# A Lab Notebook on Designing a Minibinder Against Cystatin-B

## The target and the starting design

The target was cystatin-B, from Euteleosteomorpha, a member of a family best known for inhibiting cysteine proteases. The chain used here may be only one domain of the protein.

Target sequence: MRSLVNWRVFISFLVVFYQQNVVEVEMCGGLTKVKRADEVVQKICDAMKSLAEQKTGRNFEVFTAKSYKTQLVAGTNYFIKVYVGGGEYVHLRVYKKLPAYGGTLELTDLQHPKSQHDSIEYF

The binder was a minibinder of 72 residues.

Starting design: QNMLSEDEIRRLVERLSRILAERVRGLGLELIFMKFRVIQADGRTIYDINVIYDVDRGRVKHMEMRRRLAPQ

Predicted structure:
């Protein structure tokens, strides 16, 4: 079977020629499958706790990261499932800049209330 | 000139998305984000397409297409 397209492939970029049309494609990154939270992710959550309380109008006595997903961008987006007590959860979106840009954290979005059974979605 | 219709572009983008997703299979990804640019045969009509590809379902989850004309 013969293709009418020419292929040039680089790690994150592809150009396709099709019937005198040019198709360029770039992979901009991917969202990982869910991972169990660890000490690094809990420290990210601890740094974001006050901002999360501000955005929700709540005070959280419990703020325990349970799981997360990542997306590699120019830096990393973390999507974190956080237990806040009473069977209630929140999901955080936290952007961690590259070290060249200070490696700082930014709480970029938050979803609440969430339950134990709510999967981490891209937002 | 062999201009592609919007439906032809959608089908081409879906096919290319699947091919590219297969090439990065095994990286433990749930979603793959791709940006396409289709420069039509006239050299002026351009489509910019953002794709979110669902790896487990093997199909495009979301596609946003925008058409523009390049300057002469």
């Amino acid at each position: 079977m013969r293709s009418l397209v020419n292929w040039r492939v680089f790690i994150s970029f592809l150009v396709v020629f099709y019937q005198q049309n040019v198709v360029e494609v770039e992979m901009c990154g991917g969202l990982t499958k869910v991972k169990r939270a660890d000490e690094v992710v809990q420290k990210i959550c601890d740094a974001m706790k006050s901002l999360a309380e501000q955005k929700t109008g709540r005070n959280f006595e419990v703020f325990t990261a349970k799981s997360y997903k990542t997306q590699l961008v120019a830096g990393t987006n973390y999507f974190i499932k956080v237990y806040v007590g009473g069977g209630e959860y929140v999901h955080l979106r936290v952007y961690k800049k590259l070290p060249a840009y200070g490696g700082t954290l930014e709480l970029t979005d938050l979803q609440h209330p969430k339950s134990q059974h709510d999967s981490i979605e891209y937002f | 000139q062999n201009m592609l219709s919007e439906d032809e572009i959608r089908r081409l983008v879906e096919r290319l998305s699947r091919i590219l997703a297969e090439r990065v299979r095994g990286l433990g990804l749930e979603l793959i984000f791709m940006k396409f640019r289709v420069i039509q045969a006239d050299g002026r009509t351009i489509y910019d397409i953002n794709v979110i590809y669902d790896v487990d379902r093997g199909r495009v989850k979301h596609m946003e297409m925008r058409r523009r004309l390049a300057p002469q």

No measured affinities support anything below: the structures and the verdicts on binding were all computed.

The starting design sat against a long target strand running roughly from Asn21 to Thr32. The binder's first strand, residues 30 to 39, lay alongside it in the opposite direction, and the two were joined backbone to backbone. Binder Glu30 and Leu31 paired with target Leu31, Phe33 with Cys28 and Gly29, Lys35 with Glu26, Arg37 with Glu24, and Ile39 with Val22.

Side chains filled in the rest. Binder Ile32, Met34, Phe36 and Val38 met a greasy row on the target made of Met27, Val25 and Val23. Leu12, Leu16, Leu20 and Val24, from the binder's helix, added to the same oily layer. At one end, binder Phe33 lay against Gly29, Gly30, Gln71 and Tyr122. Charge pairs framed the contact: binder Glu30 with Lys69, Arg37 with Glu24, and Asp56 with Lys33. At the other end, binder Asn2, Leu4 and Ala41 touched the stretch from Tyr18 to Asn21.

Each variant below was built on the current lead, meaning the best design up to that point, and was compared with it.

## M34L

Position 34 is in the middle of the binder's first strand. Its methionine rested against target Met27. The mutation swapped one greasy side chain for another of similar size, but branched and less flexible.

The variant was predicted to bind more tightly than the starting design, by a plain margin, and it became the current lead. Leu34 touched Val25 as well as Met27. Elsewhere, binder Asn2 gained a hydrogen bond to Gln20, while Leu20 let go of Met27. A compact aliphatic side chain probably suits this oily patch, which is made of aliphatic and sulfur-containing residues.

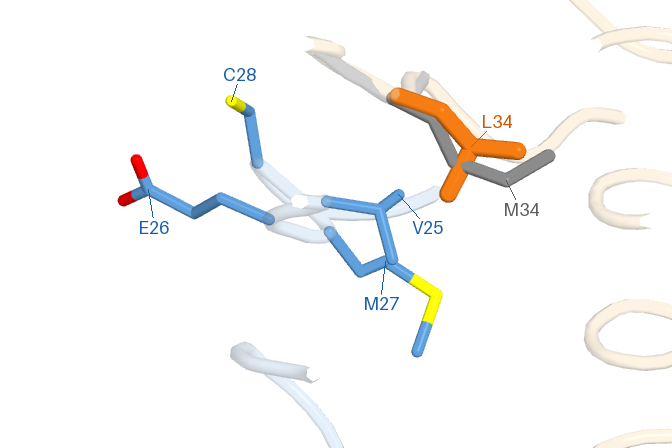
Close-up of M34L, with the old side chain in gray, the new one in orange, and the target's Val25, Glu26, Met27 and Cys28 in blue. Each close-up shows one of several predicted models, with close polar atoms joined by dashes; the text counts only contacts that most of the models share.

## R37K

Arg37 lies further along the same strand. Its backbone paired with target Glu24, and its positive side chain formed a salt bridge with that same glutamate. Lysine keeps the charge on a slimmer group.

By the score, the variant was level with the current lead, which stayed in place. Lys37 kept the backbone pairing and still touched Glu24, though the salt bridge was no longer seen. Binder Leu12 also lost its contact with Tyr18. Either residue puts a positive charge near Glu24, which may be most of what this position needs.

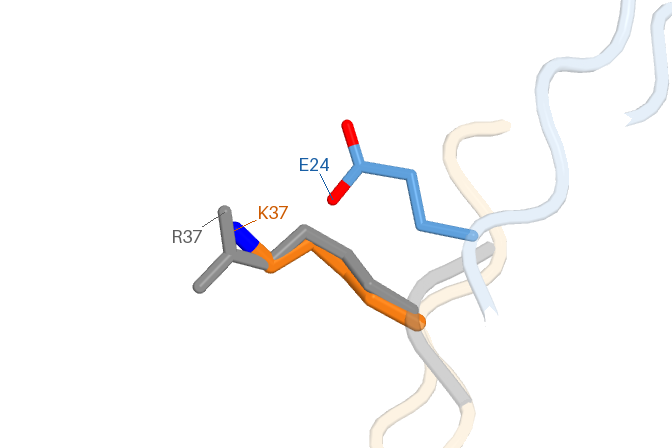
Close-up of R37K, with the target's Glu24 drawn.

## A41P

Ala41 sits in the loop just after the first strand. It touched target Gln20, and its backbone made a hydrogen bond to Asn21. Proline is bulkier and stiffens the chain.

The model saw no real difference in binding, so the lead was unchanged. Pro41 touched both Gln20 and Asn21, but the backbone hydrogen bond was gone, as was the one between binder Asn2 and Gln20. The added side-chain contact may roughly have paid for the lost hydrogen bonds.

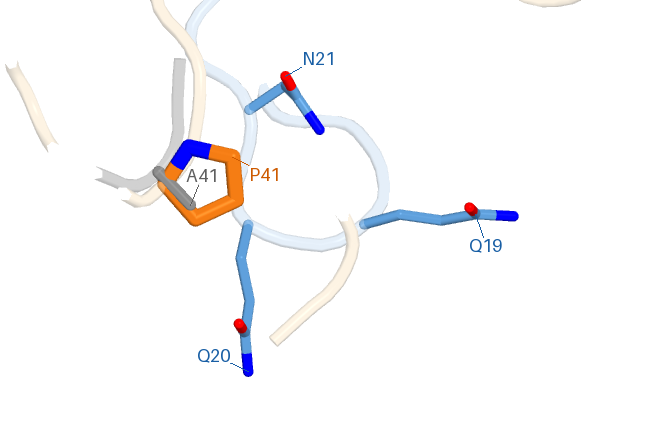
Close-up of A41P, with the target's Gln19, Gln20 and Asn21 drawn.

## L34F

This mutation returned to position 34, where the lead's leucine covered target Val25 and Met27. Phenylalanine is also greasy, but it is larger, flat and aromatic.

The variant was inferior by the score, and Leu34 was kept. Phe34 reached the same two target residues, so the local contacts do not show what went wrong. Away from the site, binder Ile52 lost its contact with Tyr122. The likeliest reason is size: the ring may be more than this layer can easily hold.

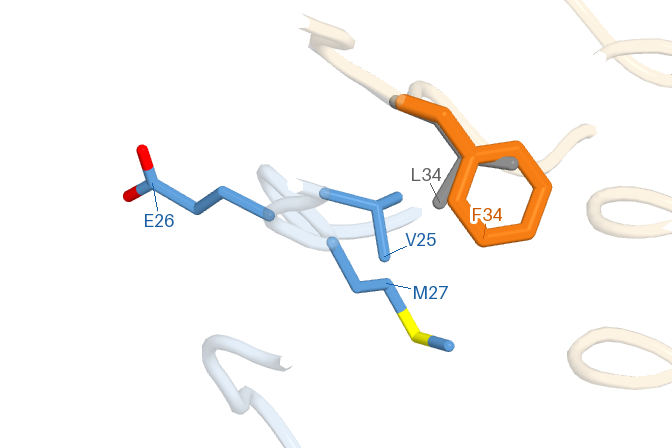
Close-up of L34F, with the target's Val25, Glu26 and Met27 drawn.

## F33Y

Phe33 points to the other side of the strand from residue 34. Its backbone paired with Cys28 and Gly29, while its ring lay against Gly30, Gln71 and Tyr122. Tyrosine keeps the ring and adds one hydroxyl.

The variant was much less likely to bind, by the model, and was set aside. The contact list gives no hint of this. The backbone pairing survived, and Tyr33 touched Gly29, Gly30, Leu31, Gln71 and Tyr122, more neighbors than Phe33 had. One possible reason is that the polar hydroxyl was placed where it gained nothing to make up for losing water.

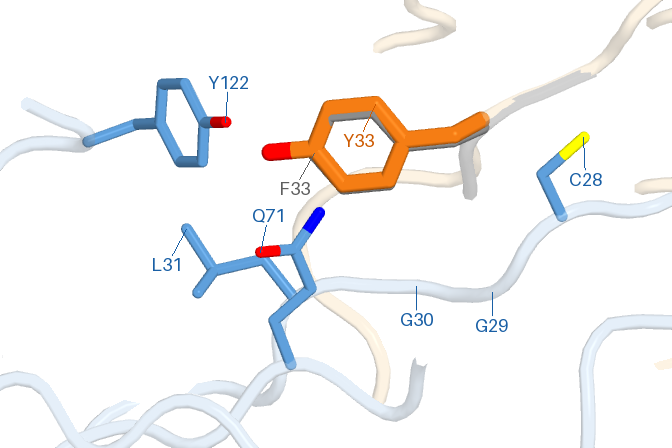
Close-up of F33Y, with the target's Cys28, Gly29, Gly30, Leu31, Gln71 and Tyr122 drawn.

## F33K

At the same position, the phenylalanine with its contacts to Gly30, Gln71 and Tyr122 was replaced by lysine, a long, flexible chain with a positive charge at its tip.

This mutation was predicted to destabilize the complex severely, and the lead stood. The backbone still paired with Cys28 and Gly29, but the side chain touched only Cys28. All three contacts of the old ring were lost. A charged chain is probably a poor stand-in for an aromatic ring here, and intact backbone pairing did not make up the difference.

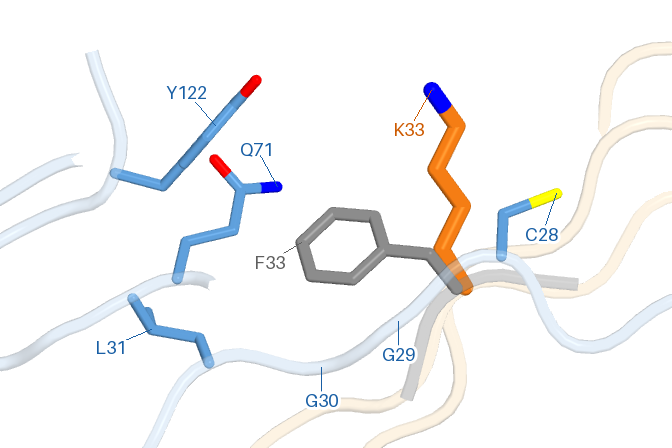
Close-up of F33K, with the target's Cys28, Gly29, Gly30, Leu31, Gln71 and Tyr122 drawn.

## F33W

A third mutation at position 33 put tryptophan in place of the same phenylalanine. It remains aromatic but has a larger, double ring.

The variant was predicted to bind more weakly than the current lead, though its drop was smaller than those of the tyrosine and lysine variants. It was not carried forward. Trp33 kept the backbone pairing and touched Gly30, Leu31 and Tyr122, but no longer Gln71. Aromatic character was retained, so the extra bulk is the likelier problem.

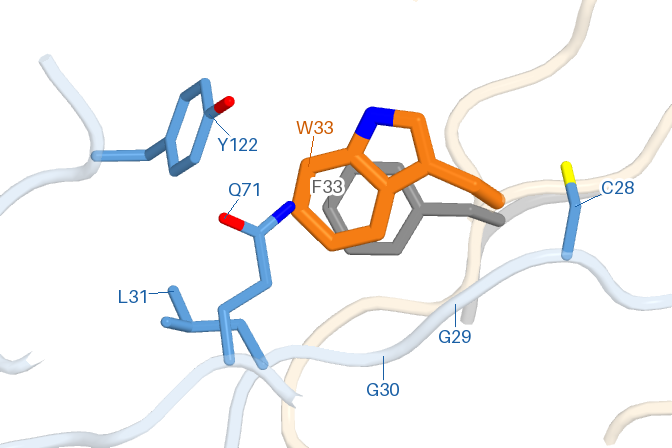
Close-up of F33W, with the target's Cys28, Gly29, Gly30, Leu31, Gln71 and Tyr122 drawn.

## L31E

Binder Leu31 lay directly across from target Leu31, with the two joined through their backbones and touching through their side chains. The mutation put a negatively charged glutamate there.

The predicted loss of binding was large, and the lead did not change. The model could not settle on a trustworthy placement for this variant, so it offers no new contacts to read. The likely reason is that a charge replaced a greasy partner beside target Leu31.

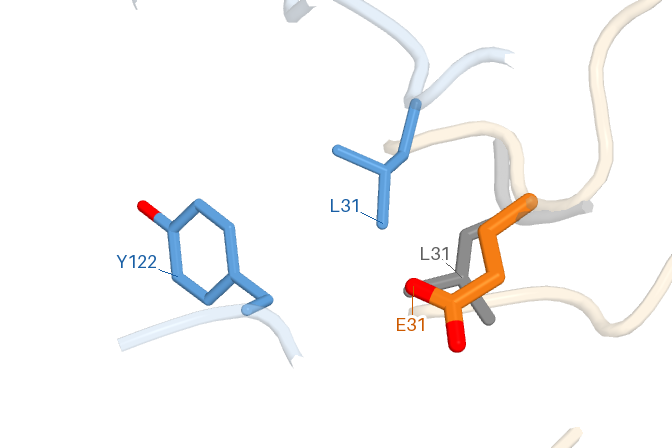
Close-up of L31E, with the target's Leu31 and Tyr122 drawn.

## I39S

Ile39 is near the end of the first strand. Its backbone paired with target Val22, but its side chain made no listed contact with the target. Serine is smaller and polar.

The change was neutral by the score, and the lead kept its isoleucine. Ser39 preserved the backbone pairing with Val22, while neighboring Arg37 lost its packing contact with Glu24. Since the original side chain was contributing little contact, there was probably little to lose by trimming it.

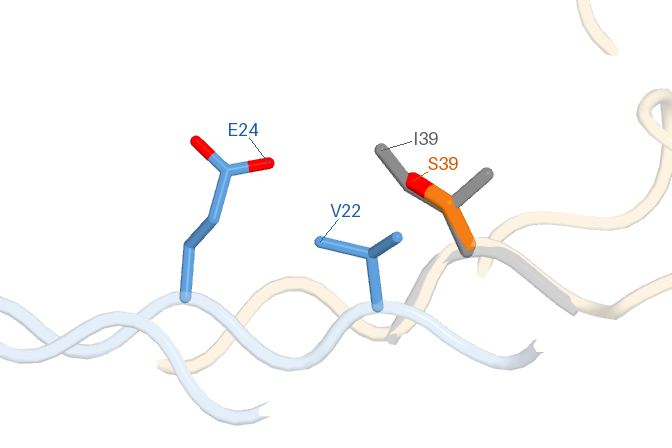
Close-up of I39S, with the target's Val22 and Glu24 drawn.

## V38L

Val38 faced target Val23 from the greasy side of the strand. Leucine is slightly longer and just as oily.

The model rated the variant and the current lead as equals, and the lead stayed. Leu38 held the same contact with Val23, and binder Leu20 picked up one with Leu14. The swap kept the chemistry much the same, which probably explains the flat result.

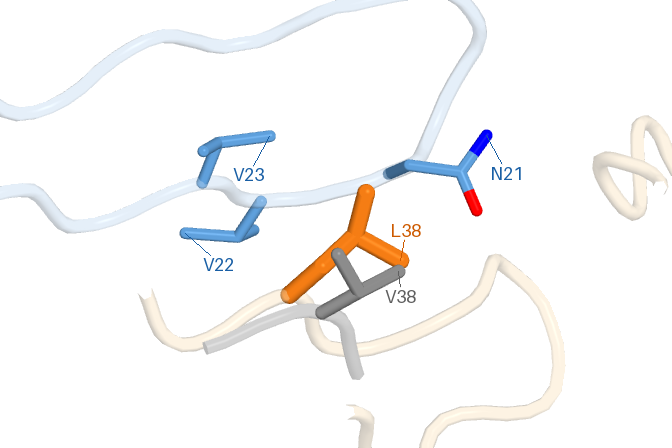
Close-up of V38L, with the target's Asn21, Val22 and Val23 drawn.

## Y53I

Tyr53 lies in the binder's second strand and had no lasting contact with the target. The mutation replaced its polar-tipped ring with a smaller, branched, greasy side chain.

The variant was superior by the score and became the current lead, now carrying Leu34 and Ile53. Ile53 did not touch the target either. Two contacts even disappeared elsewhere: Val24 with Met27, and Ile52 with Tyr122. The interface therefore does not explain the gain. It may come from within the binder, since isoleucine is generally at home in strands.

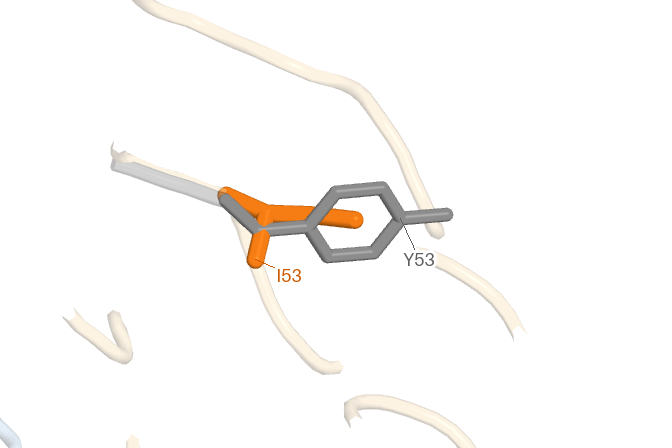
Close-up of Y53I, where no target residue is close enough to be drawn.

## A41P, on the Y53I background

The proline mutation was tried again in the new lead. Ala41 was still touching Gln20 and making its backbone hydrogen bond to Asn21.

Once more, predicted binding was essentially unchanged, and the lead kept Ala41. Pro41 touched Gln20 and Asn21 without the backbone hydrogen bond, and binder Val38 gained a contact with Asn21. As before, a modest gain in packing may have offset the lost bond.

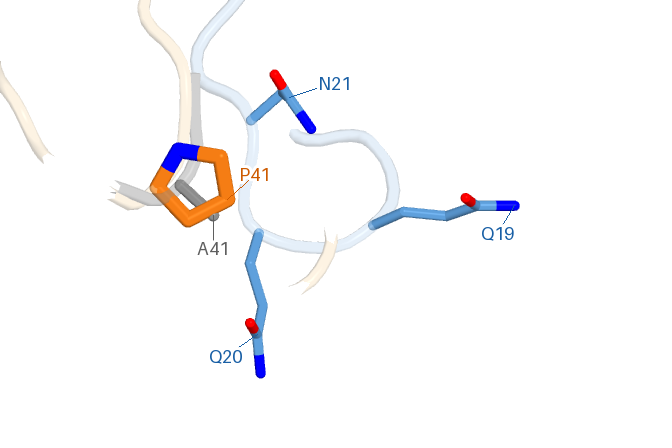
Close-up of A41P in the newer lead, with the target's Gln19, Gln20 and Asn21 drawn.

## R15I, L29Q and L31W together

Three mutations were made at once. Arg15, on the helix, had no lasting contact with the target. Leu29, in the loop before the first strand, touched Gly30 and Thr32. Leu31 paired with and lay against target Leu31. They became isoleucine, glutamine and tryptophan.

The triple variant was far less likely to bind, by the model, and the lead was retained. No reliable placement emerged, so there were no new contacts to compare. Loss of the greasy side chain at 29 or added bulk at 31 could each have contributed, but the trial cannot separate them.

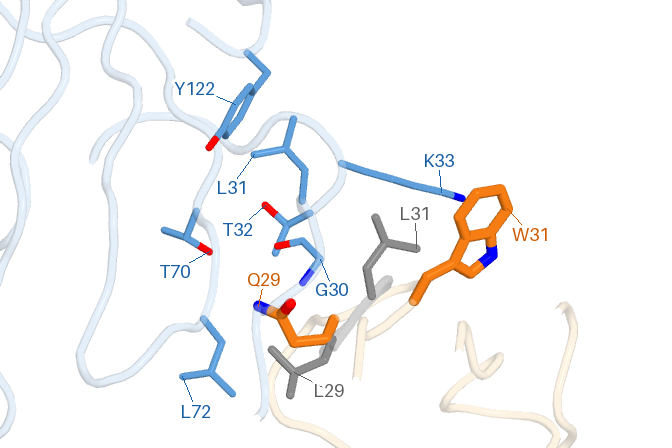
Close-up of L29Q and L31W, with the target's Gly30, Leu31, Thr32, Lys33, Thr70, Leu72 and Tyr122 drawn.

## E30M

Glu30 opens the first strand. Its backbone paired with target Leu31, and its negative side chain lay against Lys33 and formed a salt bridge with Lys69. Methionine is of similar length but carries no charge.

The variant was predicted to destabilize the complex by a wide margin, so Glu30 stayed. Again the model gave no dependable pose. The likely reason is the loss of a negative charge facing two target lysines.

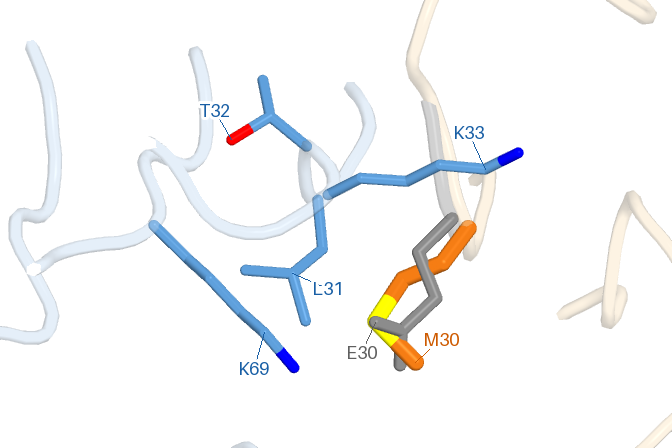
Close-up of E30M, with the target's Leu31, Thr32, Lys33 and Lys69 drawn.

## R37K, A41P and H62R together

This variant combined two mutations already seen with a new one. Arg37 paired with and salt-bridged Glu24, Ala41 touched Gln20 and hydrogen-bonded to Asn21, and His62, in the third strand, had no lasting contact with the target.

Together, the three were predicted to stabilize the complex, and the variant became the current lead. Lys37 this time kept its salt bridge with Glu24. Pro41 touched Gln20 and Asn21, Val38 also reached Asn21, and Arg62 stayed clear of the target. R37K and A41P had each looked neutral alone, and H62R was not tested by itself, so the gain may belong to H62R or to the combination.

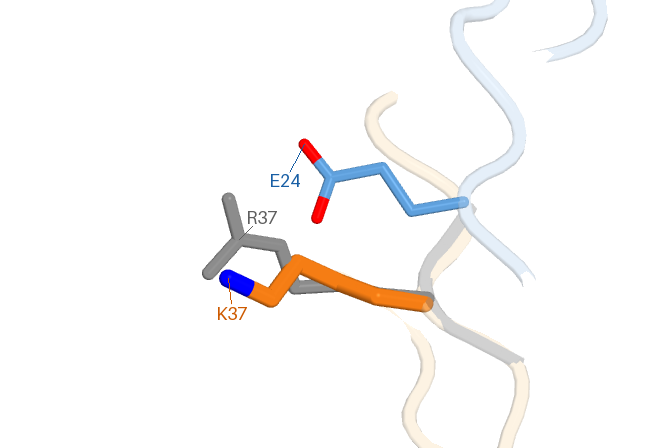
Close-up of R37K from the triple variant, with the target's Glu24 drawn.

## K37R

This mutation undid one part of the previous change. Lys37, with its backbone pairing and salt bridge to Glu24, went back to arginine.

The result was a tie by the score, and the lead kept its lysine. Arg37 made the same set of contacts with Glu24. Both side chains are positively charged, which is probably why they were interchangeable.

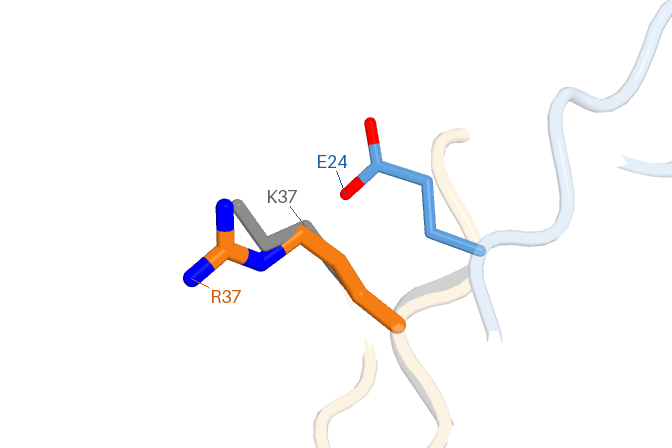
Close-up of K37R, with the target's Glu24 drawn.

## L29M, E30W and F33Y together

The three mutations fell at one end of the interface. Leu29 touched Gly30 and Thr32, Glu30 held its charge pair with Lys69 and its contact with Lys33, and Phe33 lay against Gly30 and Tyr122 while pairing with Cys28 and Gly29.

The variant was inferior by a large margin, and the lead remained. It had no confident placement. F33Y had already done badly alone, and losing Glu30's charge may have added to the harm, but the shares cannot be divided.

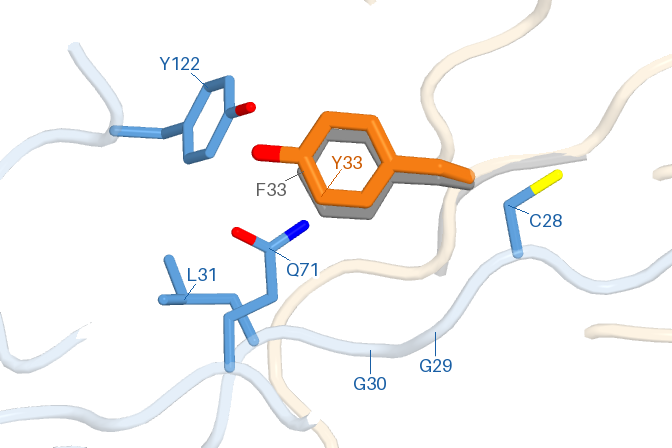
Close-up of F33Y from the triple variant, laid onto the earlier design's pose, with the target's Cys28, Gly29, Gly30, Leu31, Gln71 and Tyr122 drawn.

## The final design

The best design overall was the variant with R37K, A41P and H62R added to M34L and Y53I. It was predicted to bind far more tightly than the starting design, with a confident computed interface.

Final design: QNMLSEDEIRRLVERLSRILAERVRGLGLELIFLKFKVIQPDGRTIYDINVIIDVDRGRVKRMEMRRRLAPQ

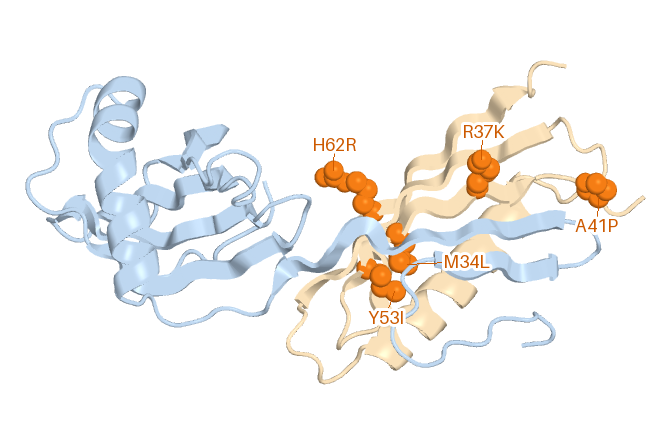
The whole final complex, with the target in pale blue, the binder in pale orange, and the side chains that differ from the start shown as orange spheres.

## What this target wants from a binder

The predictions favor a binder strand laid along target residues 22 to 31, but backbone pairing alone is not enough: F33K kept its pairing and still fared badly. Position 33 favors phenylalanine. Tyrosine and lysine were strongly disfavored and tryptophan less so, which argues against added polarity, charge or bulk. Position 34 favors leucine over both methionine and phenylalanine, pointing to a compact, greasy side chain over Met27.

At position 30, the predictions favor keeping glutamate opposite Lys33 and Lys69. At position 31, they favor a greasy leucine and warn against a negative charge; tryptophan there was tried only alongside other changes, so it remains an open question. The same caution applies to position 29, where leucine was replaced only within failing combinations.

Other positions were more forgiving. Position 37 accepted arginine or lysine, both positive and facing Glu24. Position 38 accepted valine or leucine, 39 isoleucine or serine, and 41 alanine or proline. Finally, residues away from the target deserve attention too: Y53I improved the prediction without touching it, while any benefit from H62R is unproven on its own.